# Fitting a nanobody to a helical surface of a DUF4253 protein

A surface that mixes nonpolar side chains with polar and charged ones poses a double problem. A binder must fit the nonpolar patches closely enough to displace water, yet offer partners to any polar groups it buries. Here that surface was a mostly helical site on a DUF4253 domain-containing protein from Actinomycetes, and the binder was a nanobody. All structures and binding effects described here were computed, and none was measured.

Target sequence: MGWQGPVNHHPPSPLSAMLRSWEDRFGVRVVRVGFDTLDVSVAAPPVTEEHALHVAAEHFAFCPDNVQQGPETLREYAKAIQGGNSWSFWWD

Starting nanobody: QVQLQESGGGLVQAGGSLRLSCAASGSISSDDIMGWYRQAPGKQREFVAISVFGLEVYAGSVKGRFTISRDNAKNTVYLQMNSLEPEDTAVYYCNVLGPYSQYWGQGTQVTVSA

The two are predicted to dock like this:
């Protein structure tokens, strides 16, 4: 009679799942953790406009304070991260 | 290719509720971003809500009144709209955004009367 115990009841949070996906897709590595900040290095960033837009929307869900809302604001955010080797997040 | 079909729009009085549905044909990953946008006459299309990786984000004007939800088994995204106001009147569009492609539905009209 096998009950798995508490390990099976600790699924990754949505934020940690997104970070793990970013590690796999873009070679993201955490560089610094501050009070209300997170800085990561990005080895293989998105280089096309559409890919950067997809990642910008992920950033918006990950850290809403980082992104000014609205489709044109997402496009400006996407331009800022396109080809970039670091991402910084601030939760205000 | 992905094709999107919205349903659930219509006419409702202020304070009322509607639920929009958008079914996607083809394969949708849980990593794809599904969401809702809207466009009122004479205005630009604006963000309403998105769902990705189990996270939901809302435009400030709808937060607390609208809820996005997603059924990955049915490739369907929903928008529950409560406490509707006349300024919510618009054509509502379903959107799927992947890394290399973006798909839009044809839109469904929502009209909120005073």
């Amino acid at each position: 009679m096998g009950w798995q115990g508490p390990v099976n009841h600790h699924p990754p949070s949505p934020l940690s799942a997104m970070l793990r996906s970013w590690e796999d897709r873009f070679g993201v590595r955490v560089v610094r953790v501050g009070f209300d900040t997170l800085d990561v290095s990005v080895a293989a960033p998105p280089v096309t406009e559409e890919h950067a837009l997809h990642v910008a929307a992920e950033h918006f869900a990950f850290c809403p304070d980082n992104v000014q809302q609205g489709p044109e604001t997402l496009r400006e955010y996407a331009k800022a991260i396109q080809g970039g080797n670091s991402w910084s997040f601030w939760w205000d | 290719q992905v094709q999107l079909q919205e349903s659930g729009g219509g006419l409702v009085q202020a304070g009322g509720s509607l639920r929009l549905s958008c079914a996607a044909s083809g394969s949708i990953s849980s990593d794809d971003i599904m969401g809702w946008y809207r466009q009122a006459p004479g205005k630009q299309r604006e963000f309403v809500a998105i769902s990705v990786f189990g996270l939901e984000v809302y435009a400030g004007s709808v937060k607390g009144r609208f809820t996005i939800s997603r059924d990955n088994a049915k490739n369907t995204v929903y928008l529950q709209m409560n406490s509707l106001e006349p300024e919510d009147t618009a054509v509502y569009y379903c959107n799927v955004l992947g890394p290399y492609s973006q798909y839009w539905g044809q839109g469904t009209q929502v009209t909120v009367s005073a």

Numbering runs sequentially along each chain rather than by an antibody scheme. Each variant was made from, and compared with, the best design so far, called the baseline.

## Y58S

For Y58S, in CDR2, the model expected binding to fall sharply. The tyrosine had only grazed target Q69, and the variant could not be placed reliably on the target. So faint a contact did not explain the loss; the ring may have supported the nanobody's own structure.

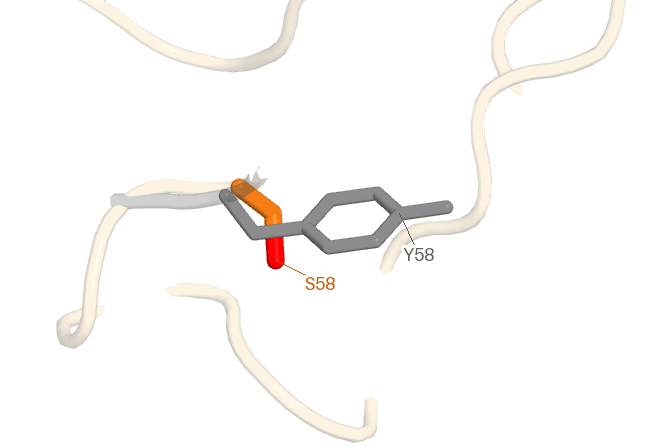
Y58S on the earlier pose, with the old side chain gray and the new one orange; target residues, blue in close-ups, are too distant to appear. Here and below, any dashes link polar atoms that lie close in one sampled model; only those that persist from model to model count as bonds in the text.

## I33V

In the I33V variant, the binder's predicted hold on the target was weaker. This CDR1 isoleucine had rested against target H54 and A57, and valine gave no dependable pose. Being one carbon smaller, it may have left that space underfilled.

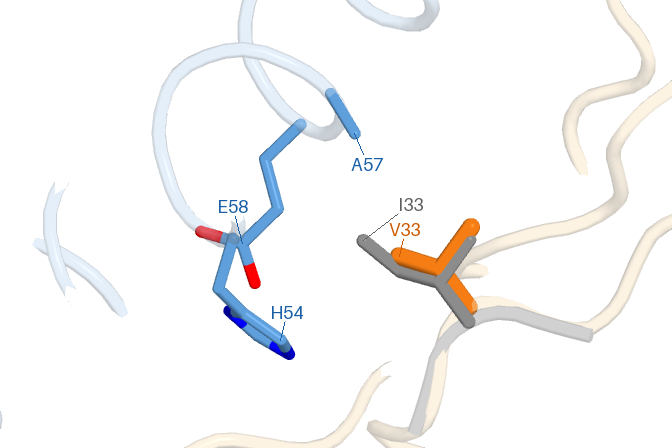
I33V on the earlier pose, with target H54, A57 and E58.

## V52P

In the model, V52P rendered the binder less sticky toward the target. The CDR2 valine had brushed target M18, E58 and A61, while the variant's placement was uncertain. Proline restricts the backbone and removes an amide hydrogen, which could have distorted the loop.

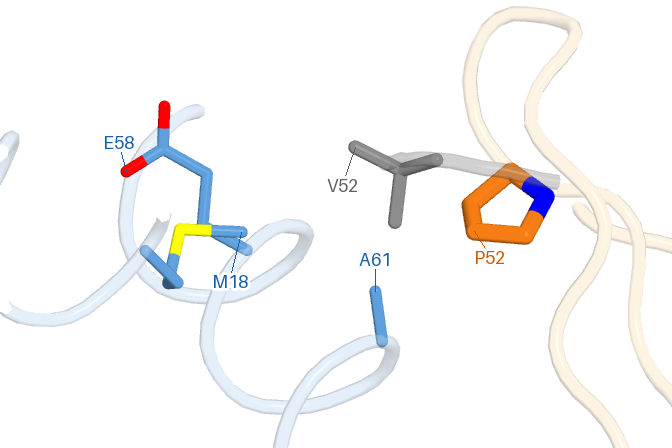
V52P with target M18, E58 and A61.

## L55F

The L55F variant was predicted to engage the target less strongly than the baseline did. Leucine, in CDR2, had lain against target P14, L15 and A61. Phenylalanine kept those neighbors and added target H10 and M18, so lost contact was not the explanation. Perhaps the flat ring suited the patch less well than a branched chain.

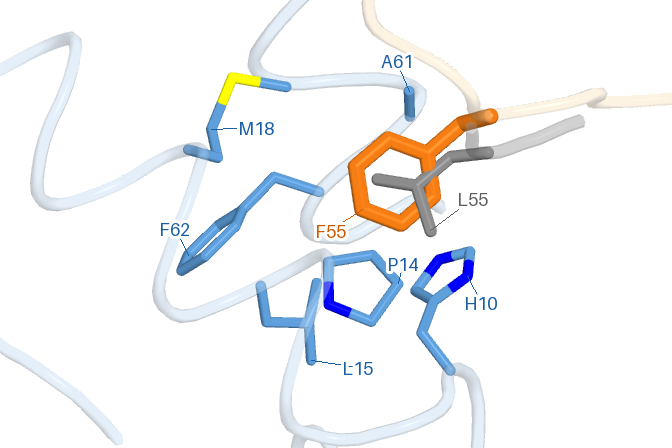
L55F with target H10, P14, L15, M18, A61 and F62.

## G98R

The G98R variant probably bound worse, according to the model. This CDR3 glycine had sat just within reach of target E50 and H54. Although arginine can pair with glutamate, no trustworthy pose emerged. The loop may have needed glycine's small size or backbone freedom.

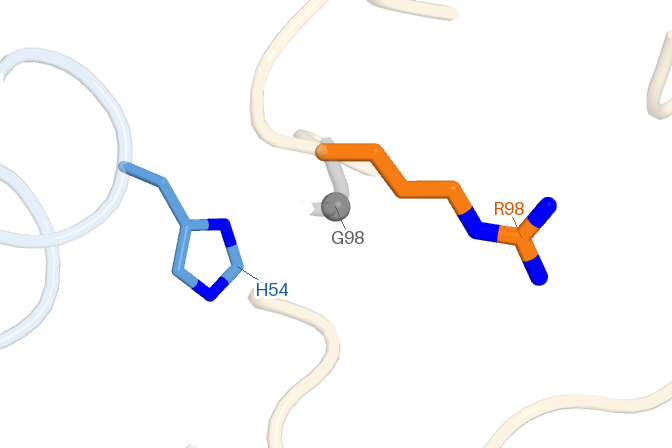
G98R with target H54.

## V57W

For V57W, computed binding dropped steeply. The CDR2 valine had nestled against target F60 and A61, and the variant found no convincing placement. A rigid indole was plausibly too bulky so close to the target helix.

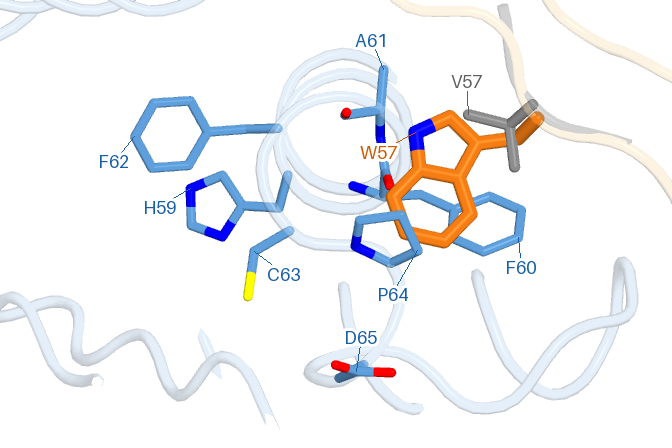
V57W on the earlier pose, with target residues including F60, A61 and P64.

## I50W

With I50W, the binder's modelled grip was much weaker. Isoleucine, in CDR2, had made only glancing contact with target A57 and F60, and tryptophan left the pose unresolved. A light contact need not mean spare room, and the large ring may have crowded the interface.

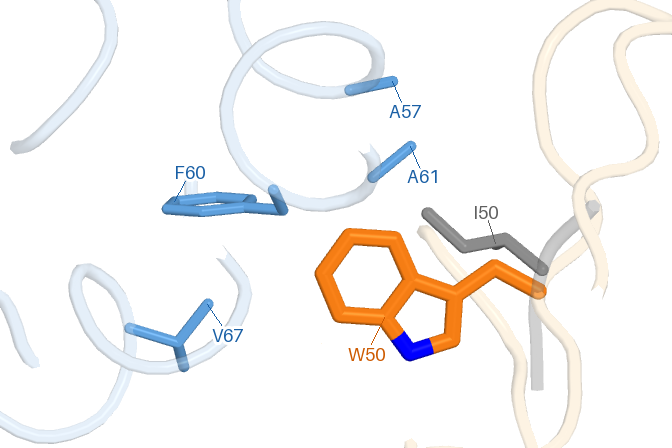
I50W with target A57, F60, A61 and V67.

## I33Y and F53Y

Together, I33Y and F53Y made the binder far less sticky in the prediction. Binder I33 had met target H54 and A57, while F53, in CDR2, had covered target A17, M18 and S21. No reliable complex was obtained. Either the bulk at position 33 or the new hydroxyl at 53 could have been responsible.

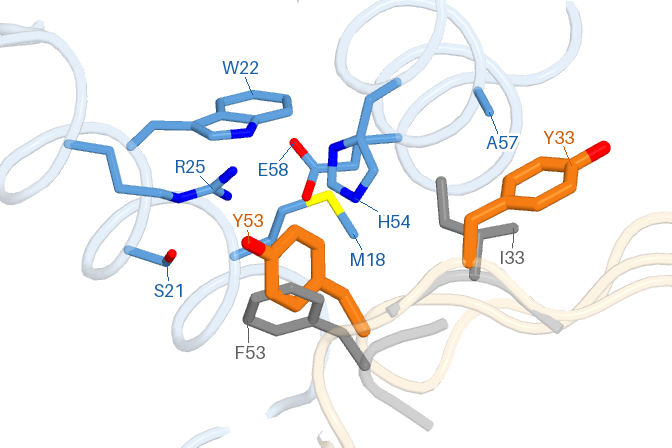
I33Y and F53Y on the earlier pose, with target M18, S21, W22, R25, H54, A57 and E58.

## V57S and Q102D

The variant carrying V57S and Q102D was computed to engage the target much less strongly than the baseline. V57 had contacted target F60 and A61, and Q102, in CDR3, had skimmed target R75. Serine may have been too short to preserve the packing, but with an uncertain pose and paired replacements, the cause stayed open.

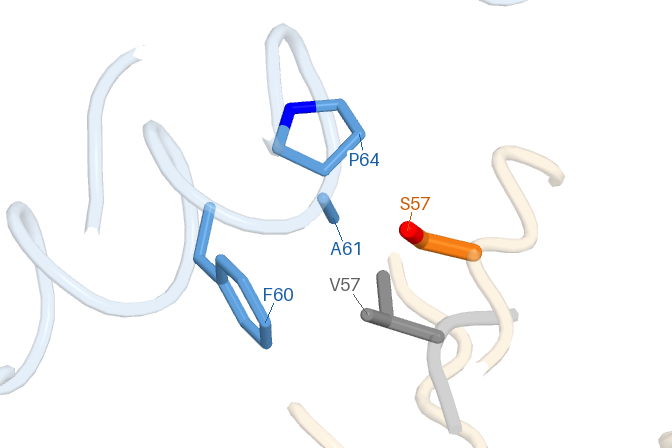
V57S with target F60, A61 and P64.

## L55R

The L55R variant likely bound worse, by prediction. Where leucine had fitted against target P14, L15 and A61, arginine made no lasting contact, and binder F53 also lost touch with target A17. This nonpolar patch presumably offered a charged group nothing in exchange for shedding its water.

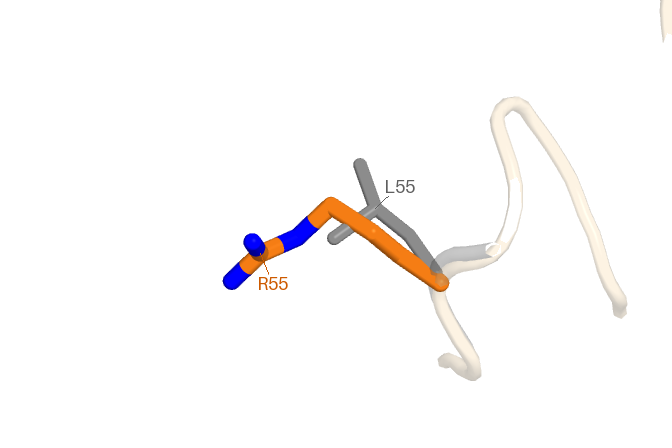
L55R with the old binder laid onto the new pose and no target residue near enough to draw.

## I33M

For I33M, the model expected binding to decline. Isoleucine had leaned on target H54 and A57, whereas methionine yielded no well-defined complex. Both are nonpolar and similar in size, so the compact, branched shape seemed to matter. The starting design was still the baseline.

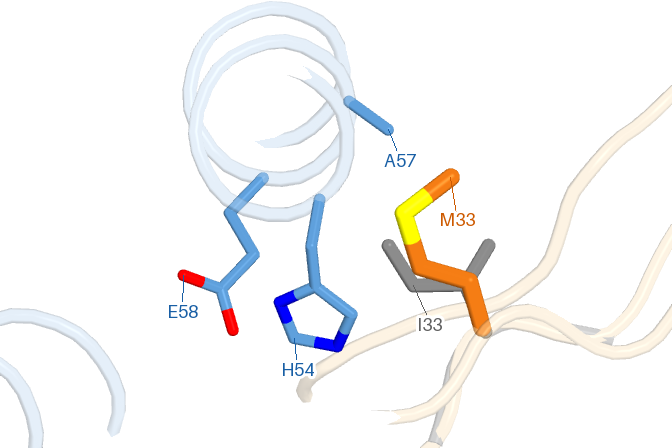
I33M on the earlier pose, with target H54, A57 and E58.

## F53H

In the F53H variant, the predicted hold on the target was far stronger. Histidine kept phenylalanine's contacts with target M18 and S21 but gave up A17. Elsewhere, binder D31 in CDR1 gained a hydrogen bond to target S21 and settled against target R25 in a salt bridge, while the backbone of framework G60 lost its hydrogen bond to target Q69.

The smaller, more polar ring may have let the aspartate approach its partners, showing how a replacement can act through another residue. F53H was carried into the baseline.

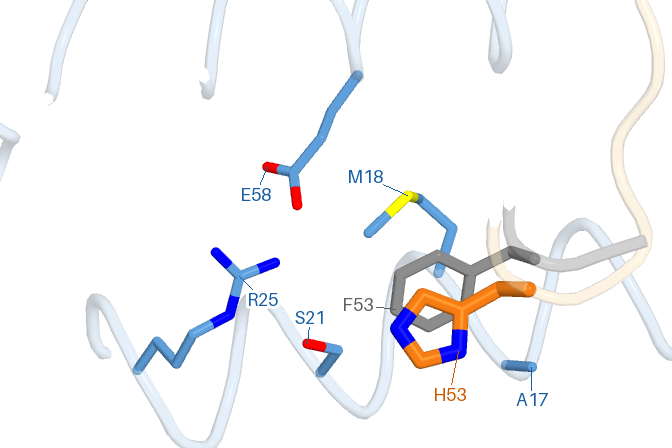
F53H with target A17, M18, S21, R25 and E58.

## V57Q and S101G

As modelled, V57Q with S101G rendered the binder stickier. Glutamine retained the packing that valine made in this baseline with target F60, A61 and P64, and added a hydrogen bond to the backbone of A61. In CDR3, S101 had lacked a consistent partner, and glycine only grazed target E50. Binder I50 also gained contact with target A61, and binder P99 with target H51.

Glutamine's ability to pack with its stem and bond with its tip offered a plausible explanation, but neither replacement was tested alone. Both joined the baseline.

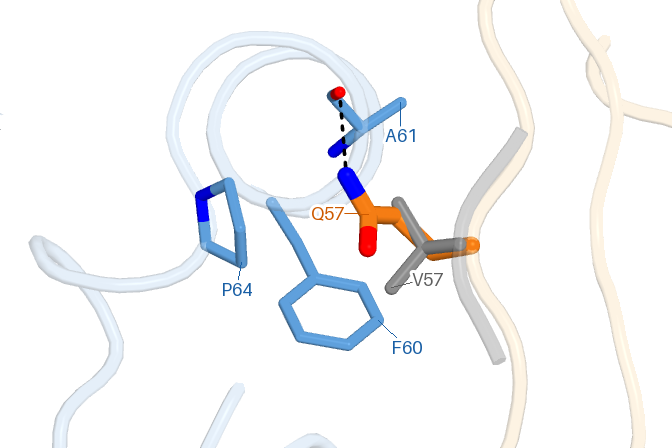
V57Q with target F60, A61 and P64.

## P99D

The P99D variant engaged the target far less strongly than the baseline in the prediction. The CDR3 proline had rested on target H51 and H54. Aspartate instead formed a salt bridge with target R75, and the nanobody sat in a different pose. The new charge pair apparently did not repay the loss of the earlier arrangement.

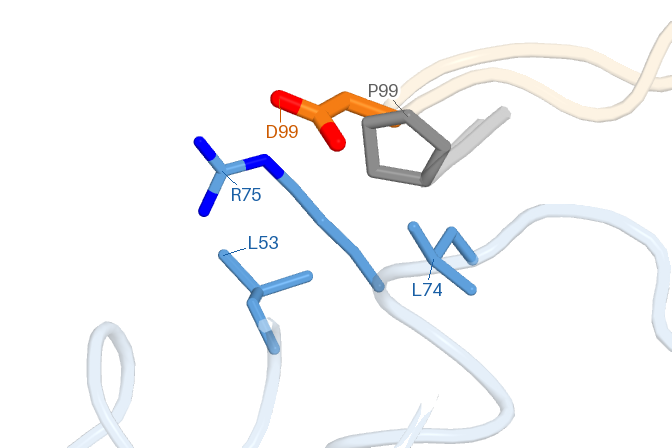
P99D with the old binder laid onto the new pose, beside target L53, L74 and R75.

## D31T and L97V

The variant with D31T and L97V was expected to bind much worse. D31 had paired with target R25 and hydrogen-bonded to target S21 and, through its backbone, to target H54. L97, in CDR3, had also lain against that histidine. The variant's pose was unreliable. Threonine cannot form a salt bridge and valine has less reach than leucine, so either could have contributed.

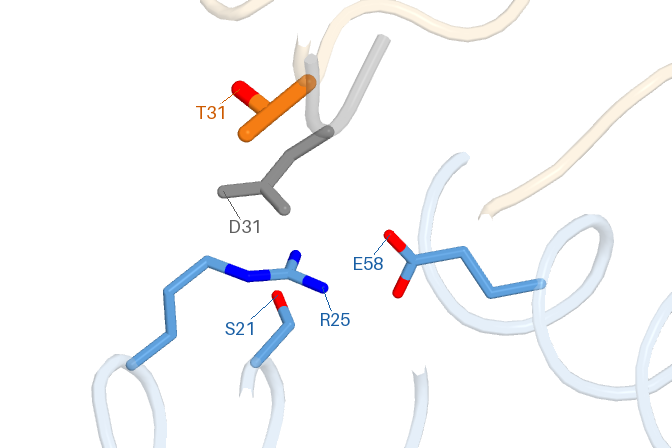
D31T on the earlier pose, with target S21, R25 and E58.

## I33F

For I33F, the model expected a large fall in binding. Isoleucine by now sat against target H54, A57 and E58, and phenylalanine produced no credible placement. The aromatic ring probably exceeded the space available along this helix.

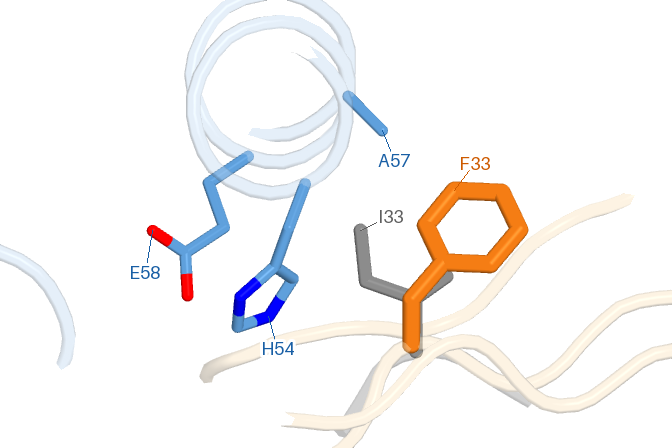
I33F on the earlier pose, with target H54, A57 and E58.

## H53F

With H53F, which restored the original residue, the computed hold was much weaker. Both rings contacted target M18 and S21, but binder D31 lost its hydrogen bond to target S21 and its packing and salt bridge with target R25. New contacts from binder Y37 to target P71 and binder V52 to target M18 did not compensate. This supported the inference that histidine helped by way of D31.

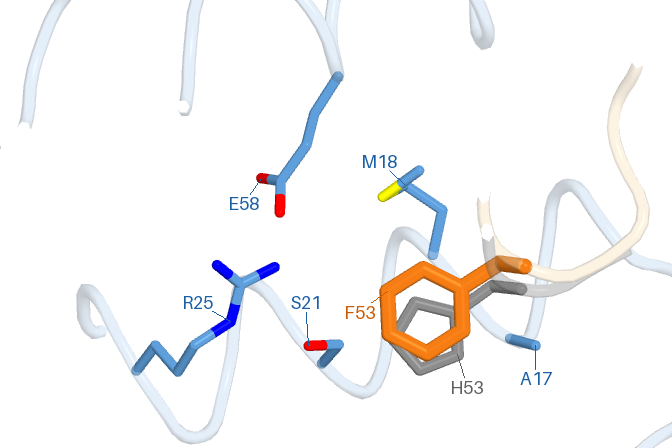
H53F with target A17, M18, S21, R25 and E58.

## I33T

In the prediction, I33T left the binder far less sticky. Isoleucine had reached target H54, A57 and E58, but threonine kept only A57. Binder Y37, F47 and V52 gained contacts with target P71, Q69 and E58, respectively, without offsetting the loss. Threonine is branched too, but was probably too small and polar.

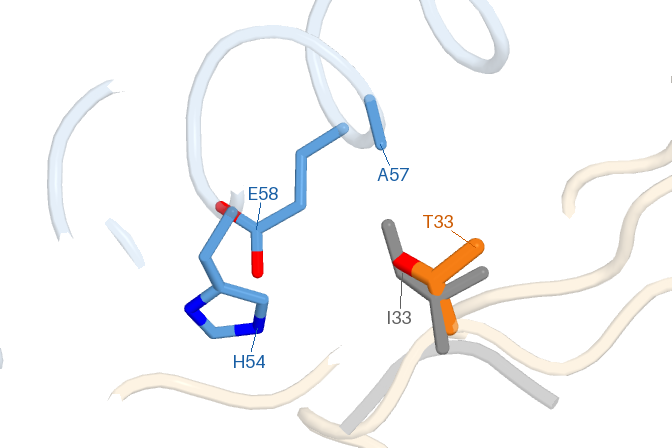
I33T with target H54, A57 and E58.

## The resulting design

The best design carried F53H, V57Q and S101G. It was predicted to bind far better than the starting nanobody, and its interface was modelled with confidence.

Final sequence: QVQLQESGGGLVQAGGSLRLSCAASGSISSDDIMGWYRQAPGKQREFVAISVHGLEQYAGSVKGRFTISRDNAKNTVYLQMNSLEPEDTAVYYCNVLGPYGQYWGQGTQVTVSA

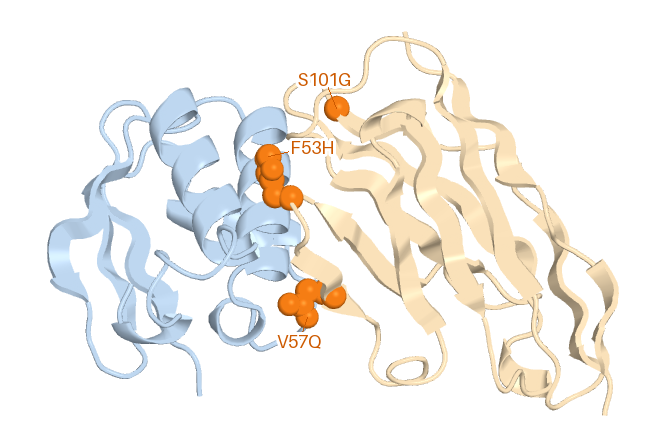
The final complex, with the target pale blue, the binder pale orange and side chains that differ from the start as orange spheres.

## What this target wants from a binder

At the polar part of the site, the predictions favored histidine at binder position 53 together with an aspartate at 31 that could reach target S21 and R25. Glutamine at 57, which combined packing with a hydrogen bond to the target backbone, was favored jointly with glycine at 101.

For nonpolar contact, they favored closely fitting aliphatic side chains: isoleucine at binder position 33 against target H54, A57 and E58, and leucine at 55 against target P14, L15, M18, A61 and F62. Binder F47 and I50 covered target F60, while binder L97 and P99 lay against target H54.

The predictions argued against smaller, unbranched or aromatic side chains at binder position 33, tryptophan at 50 or 57, phenylalanine at 53 or 55, and proline at 52. They also disfavored arginine at 55 or 98, aspartate at 99 and serine at 58. Overall, they rewarded matching shape and well-placed polar partners over added bulk.